Q: What surface does this 91-residue minibinder cover on the bacterial small ribosomal subunit protein bS20?
Target: MANIKSAKKRINQTNRRSEINKSRRSQIRSGIKNLHSLILNKKKEESRKKFLSIESALSKAVSKGIFKKNTASRVISRLSGKLKKISQ
Starting binder: MKEFIKEFIDVLRNQGLLALESEEEVREVEERLAGYEGSIEDLGDAVVEAQKAVAREKESYGEDVADLIEDSRDEVRALLREFAREYREAQ

This is the structural model for those sequences.
């Protein structure tokens, strides 16, 4: 029986709005991974530019209801702290 | 149940609710769930916890990605409910 695959297909068909949200979530998560790598490699200016991009993307995601404000604030605060340590 | 879990994880990936998107990361999540013996109703929480655990092990995204995974818990629960309903109706 392919009941599980039929259920999967139906879910994918009924969740068209998820394509936009999928892109936003993936972009933010990938950006955070990239920022962590830039920070570990001491790429000071690249890290600052990437952090600002992530901060903007998280703010937009909060306004779209994709992530909660408190979650975004906590992530931004933690990333900002890591970035400042490169400058030290 | 193992096949159901694997297909649900793929549904999450297609909906952008699987934060760990590489094939290796997906295998790590699936491996943590390989021994899952809970109910279908509780599977959504188990998947969220598995994702958070894998994320915390990665130096490159640790707690930051884990926080985003936790943020999506209610959406994962809702999607599981829909997937389980469609599965039962196809029986």

A: A long, mostly helical face rich in lysine and arginine. It runs from target I4, K8 and I11, past R25 and R29, to H36 and the stretch from F67 to K82. The binder meets it mainly with its first and fourth helices and nearby loops. All structures and substitution effects here are computed, not measured.

Q: Is S60A+D64E in the binder expected to enhance or reduce affinity?

A: It is expected to enhance it, and becomes the running best. In helix 4, E64 keeps aspartate's hydrogen bond to target H36 and salt bridge to K82, trades the R78 bridge for packing, and reaches I32. Loop residue 60, which only grazed H36, now hydrogen-bonds to it through the backbone. Glutamate's extra reach may help, but either substitution could be responsible.

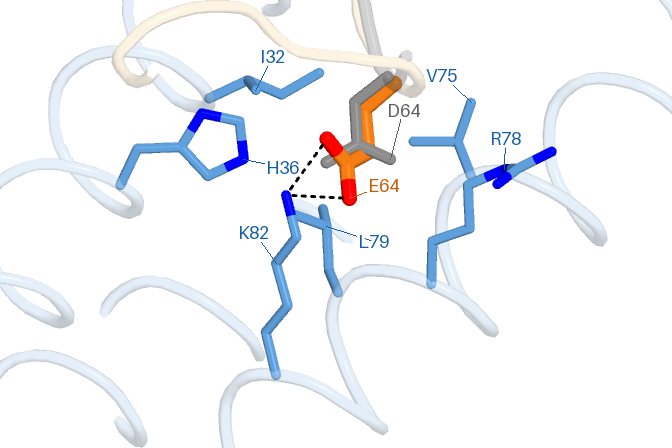
D64E beside target I32, H36, R78 and K82, with the old side chain gray, the new one orange and target residues blue. These views use one predicted model apiece and draw its polar contacts as dashes; the description keeps to bonds found in a majority of the models.

Q: True or false: E82A is predicted to strengthen binding.

A: False; predicted binding is essentially unchanged, so E82 stays. This helix 4 glutamate rests against target I11, which alanine hardly reaches. That contact seems dispensable, as does binder E75's salt bridge to target R25, which also disappears.

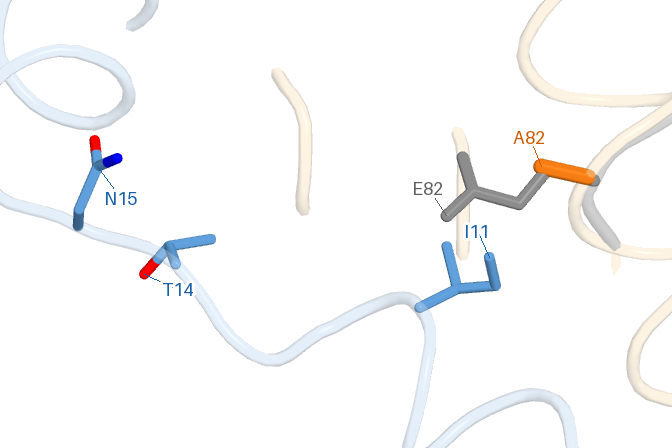
E82A near target I11, T14 and N15.

Q: How is predicted binding affected by Q15M+L17I?

A: It isn't, really, and neither is kept. In helix 1, methionine gives up glutamine's hydrogen bond to target S18 and leans on target N15. Loop residue 17 only skims target R25 either way, with isoleucine also brushing R29.

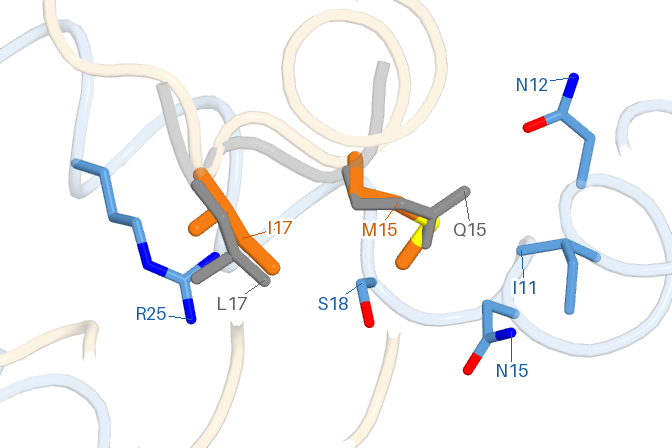
Q15M+L17I near target N15, S18 and R25.

Q: Could you help me understand how L79I affects recognition of the target?

A: Predicted recognition looks essentially the same, so L79 remains. Both isomers sit in helix 4 at the fringe of target I11, probably too far out for their branching to matter.

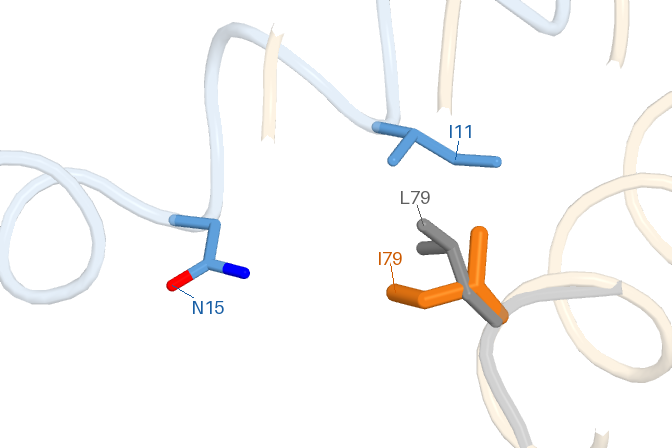
L79I near target I11 and N15.

Q: Is D71S+E75R expected to raise or lower affinity?

A: It is expected to lower it sharply, and both are dropped. In helix 4, serine loses aspartate's hydrogen bond to target T71 and its packing against K68. R75 bonds to the backbone of target G65 and I66, but replaces a salt bridge to R25 with a like charge nearby. Removing acids opposite such a basic surface plausibly hurts, though the blame can't be divided.

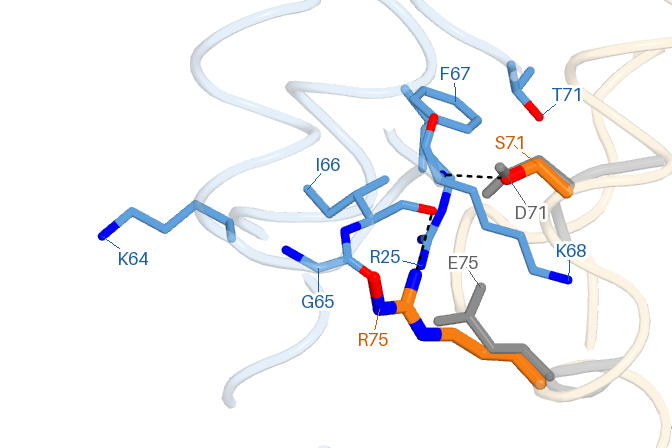
D71S+E75R with target R25, I66, F67, K68 and T71.

Q: True or false: Q15R strengthens predicted binding.

A: True, the prediction improves, and R15 joins the running best. Glutamine hydrogen-bonded to target S18. Arginine instead bonds to the backbone of target I11, while its own backbone bonds to R25, and binder N14 gains a hydrogen bond to target N12. A long donor reaching the target's main chain may outweigh the added positive charge.

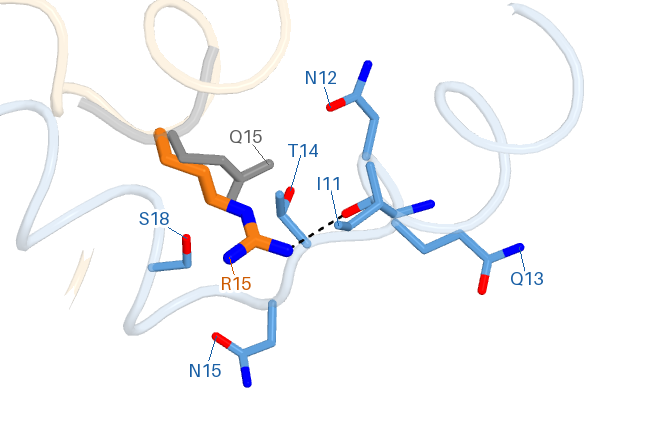
Q15R with target I11, N12 and S18.

Q: What does Y87W do to modelled binding?

A: Little, so Y87 stays. Both rings lie against target N3 and I4 from helix 4, and the larger one finds no new partner.

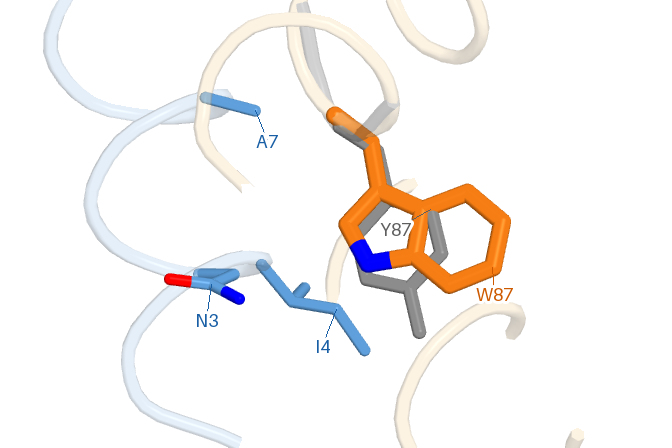
Y87W beside target N3, I4 and A7.

Q: How well does the binder recognise the target with N14K+R15Q?

A: Predicted recognition suffers, and the pair is set aside. In helix 1, K14 loses asparagine's hydrogen bonds to target N12 and K22 and sits near the like-charged K8. Q15 bonds to target N12 and S18 in place of arginine's links to I11 and R25. Either change could account for the decline.

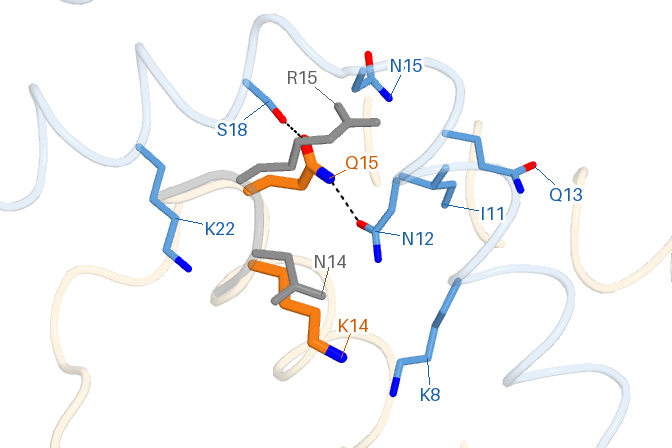
N14K+R15Q among target K8, I11, N12, S18 and K22.

Q: Should A19S be affinity-enhancing or affinity-reducing?

A: It is expected to be reducing, so A19 stays. This loop alanine nestles against target R29. Serine keeps that contact and adds a backbone hydrogen bond, while binder N14 loses its bond to target N12. The contacts don't clearly explain the drop.

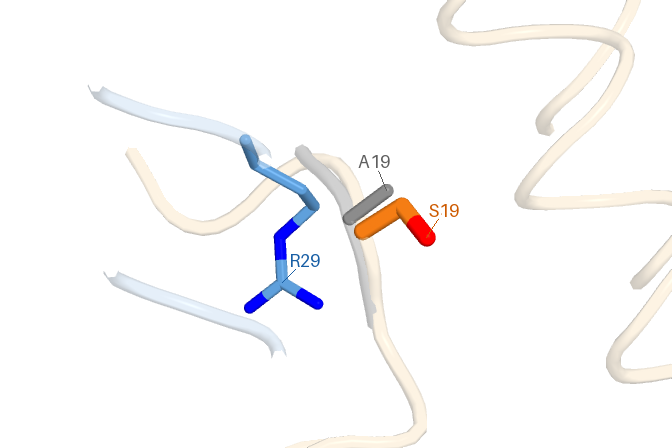
A19S beside target R29.

Q: True or false: E63D+E89R should tighten binding.

A: False; modelled binding holds about level, and neither is adopted. In helix 4, D63 adds a salt bridge to target R78, which glutamate simply lay against. Residue 89 scarcely meets target R10 with either charge. An exposed salt bridge may earn little because water competes for both partners.

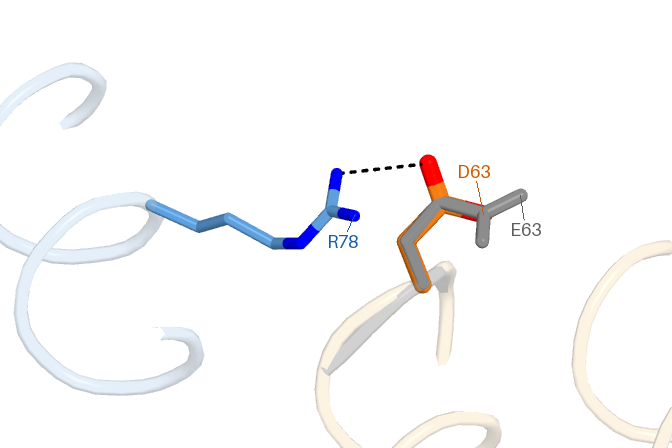
E63D beside target R78.

Q: How does predicted binding respond to E3V?

A: Hardly at all, so E3 remains. Early in helix 1, glutamate and valine both touch target M1 and I4, suggesting that this contact needs no charge.

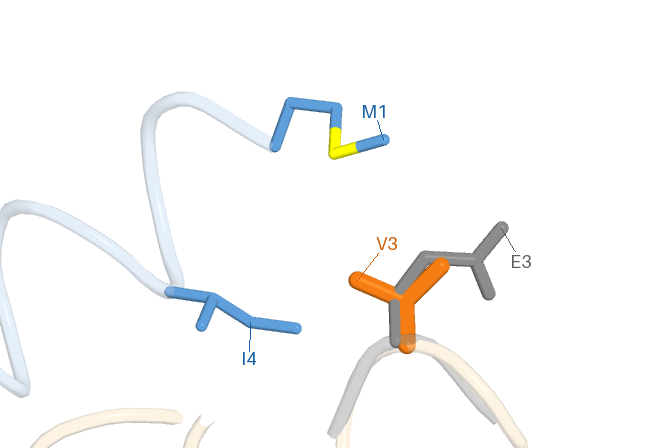
E3V near target M1 and I4.

Q: Could you explain the effect of E64D+L68F on recognition?

A: Recognition is predicted to suffer, and both are discarded. In helix 4, F68 extends leucine's contacts with target F67 and V75 to R29, I32, L58 and T71. D64, however, loses glutamate's packing and swaps the target K82 salt bridge for R78. The shorter acid or crowding by the ring could be the cause; broader contact alone guarantees nothing.

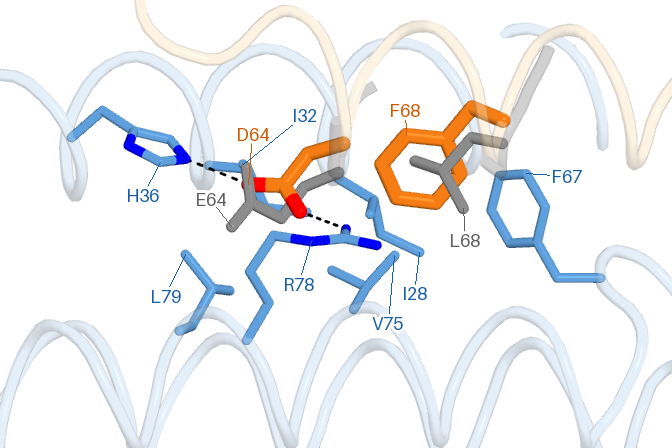
E64D+L68F among target I32, H36, F67, V75 and R78.

Q: Would Y61F be expected to enhance affinity or reduce it?

A: To reduce it, so Y61 is retained. This loop tyrosine lies along target K33 and hydrogen-bonds to it. Phenylalanine, lacking the hydroxyl, settles among target I32, L35, H36, I39, L79 and K82, and binder A60 loses its backbone bond to H36. The new hydrophobic contacts apparently don't repay the rearrangement.

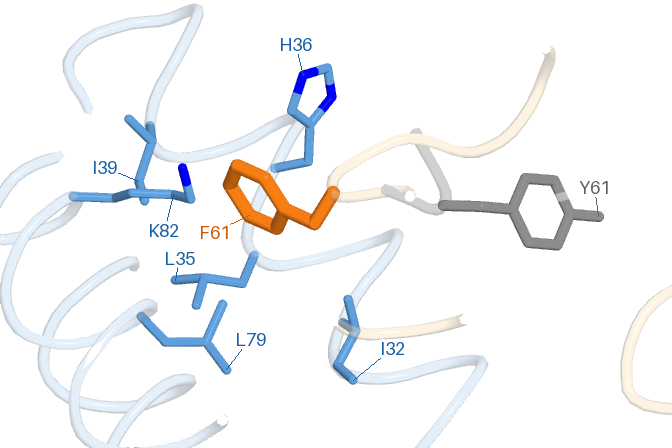
Y61F with target I32, L35, H36 and I39, the old binder laid onto the new pose.

Q: True or false: N14K+A66L is predicted to improve binding.

A: True, and this variant becomes the running best. K14 still touches target N12, but loses asparagine's hydrogen bonds and approaches the like-charged K8. Residue 66 in helix 4 has no lasting target contact before or after. Elsewhere, binder D74 gains a salt bridge to target K68, and binder Y61 a backbone bond to H36. The effect may be indirect, and neither substitution can be credited alone. It does suggest that losing R15 was what hurt N14K+R15Q.

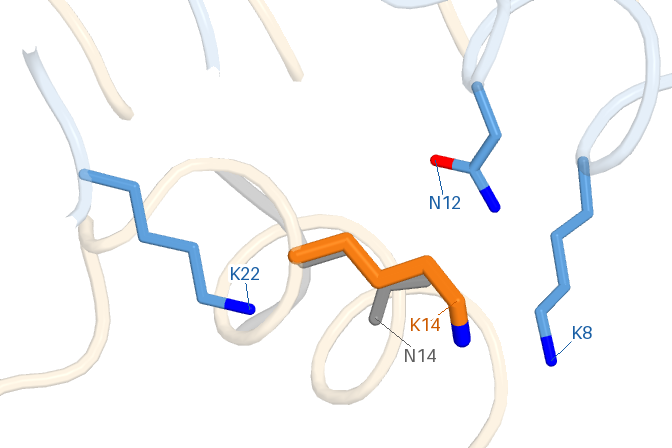
N14K near target K8, N12 and K22.

Q: How is computed binding affected by D71E?

A: Negatively, so D71 stays. Glutamate keeps the contacts with target F67, K68 and T71, including the bond to K68's backbone, but loses the hydrogen bond to T71. With charge unchanged, aspartate's shorter length appears to fit this spot.

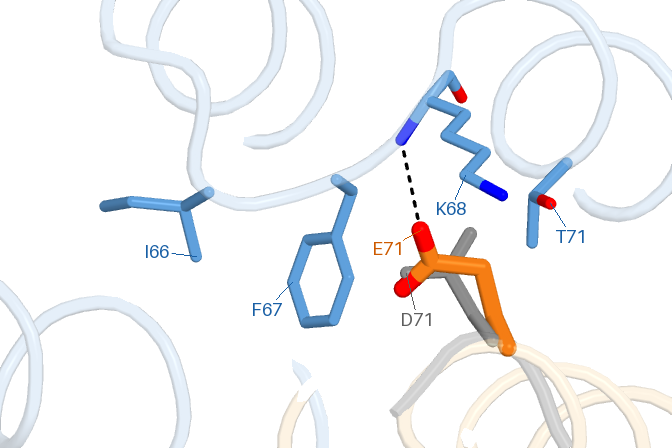
D71E against target F67, K68 and T71.

Q: What happens to recognition with R15N?

A: It suffers greatly in the prediction, and R15 is kept. Asparagine bonds to target N12 and S18 and retains the backbone link to R25, but loses the bond to I11's backbone. Binder V11, V65 and E75 also lose contact with target I11, I32 and R25, respectively. The short side chain may unsettle the wider interface.

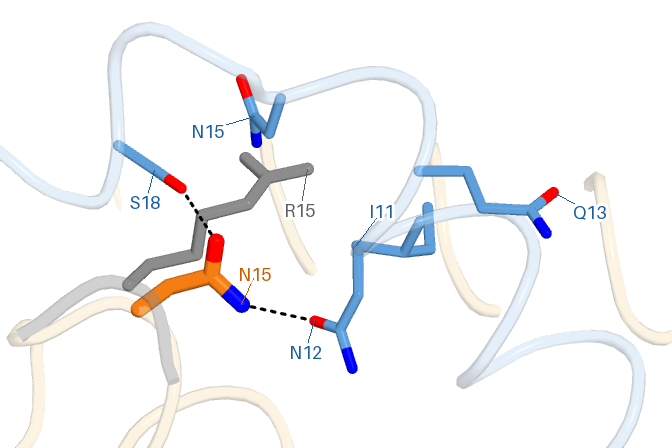
R15N with target I11, N12 and S18.

Q: Is R15Q+D74E expected to help or harm affinity?

A: It is expected to harm it, so neither carries forward. Q15 rests against target N15 and again lacks the bond to I11's backbone. In helix 4, E74 loses aspartate's salt bridge to target K68 and finds no stable partner. This fits a preference for R15, though D74E may contribute.

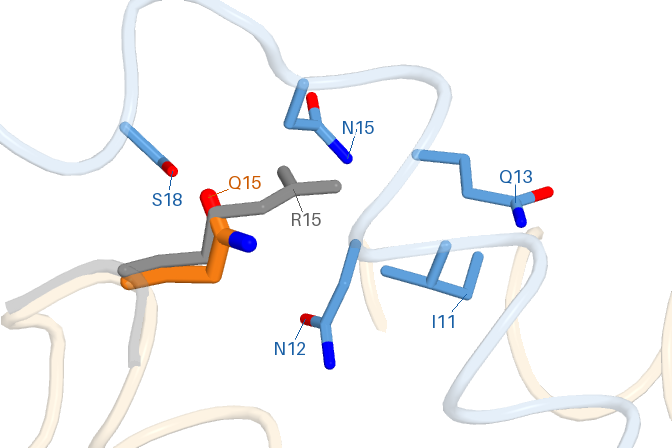
R15Q with target I11, N12 and N15.

Q: True or false: D10E+E64D strengthens modelled binding.

A: False; predicted binding gets much weaker, and the running best stands. In helix 1, E10 still touches target K8 but loses aspartate's salt bridge. D64 bridges target R78 and K82 yet no longer reaches I32, and binder F4, E7 and V65 lose packing too. Both variants containing E64D fare worse, which points toward glutamate without isolating it.

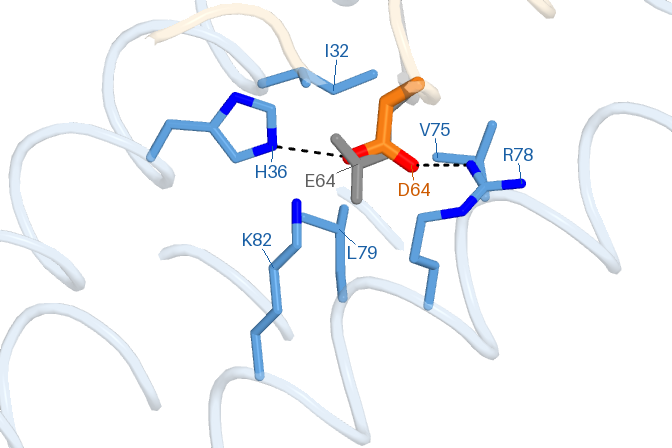
E64D among target I32, H36, R78 and K82.

Q: Which design comes out best overall?

A: The one carrying N14K+Q15R+S60A+D64E+A66L. Its modelled interface is confident, and it is predicted to bind far better than the starting design.
Final binder: MKEFIKEFIDVLRKRGLLALESEEEVREVEERLAGYEGSIEDLGDAVVEAQKAVAREKEAYGEEVLDLIEDSRDEVRALLREFAREYREAQ

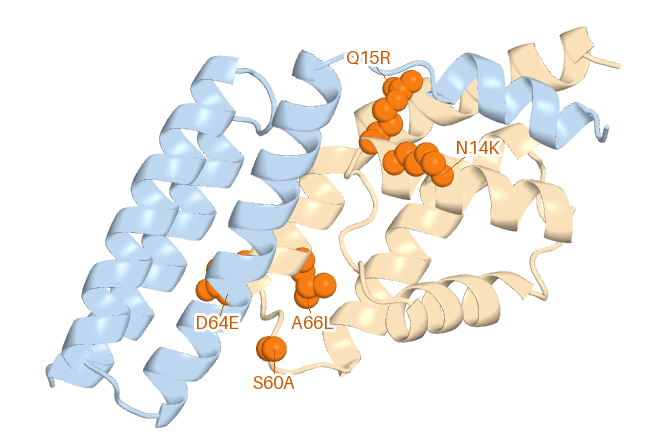
The final complex, with the target pale blue, the binder pale orange and side chains that differ from the start as orange spheres.

Q: What does this target want from a binder?

A: The predictions favor acids of the right length along its basic face. The clearest case is binder D71, bonding to target T71 and the K68 backbone. Paired substitutions also support E64, reaching target I32, H36 and K82, and more tentatively D10 facing K8 and D74 facing K68. Yet position 15 favors arginine, which reaches the backbone of target I11. In the binder's loops, the predictions prefer Y61 against target K33 and A19 against R29.

Binder F4, V11, L68 and F83 supply hydrophobic contact, though none is varied alone. A60, K14 and L66 enter only in pairs, so their individual worth is unknown. Positions 3, 17, 63, 79, 82, 87 and 89 tolerate the substitutions tried without a predicted gain.

The predictions argue against short amides at 15, glutamate at 71, serine at 19, phenylalanine at 61, and removing the acids at 71 and 75 together. Well-placed polar contacts appear to count for more here than extra hydrophobic bulk.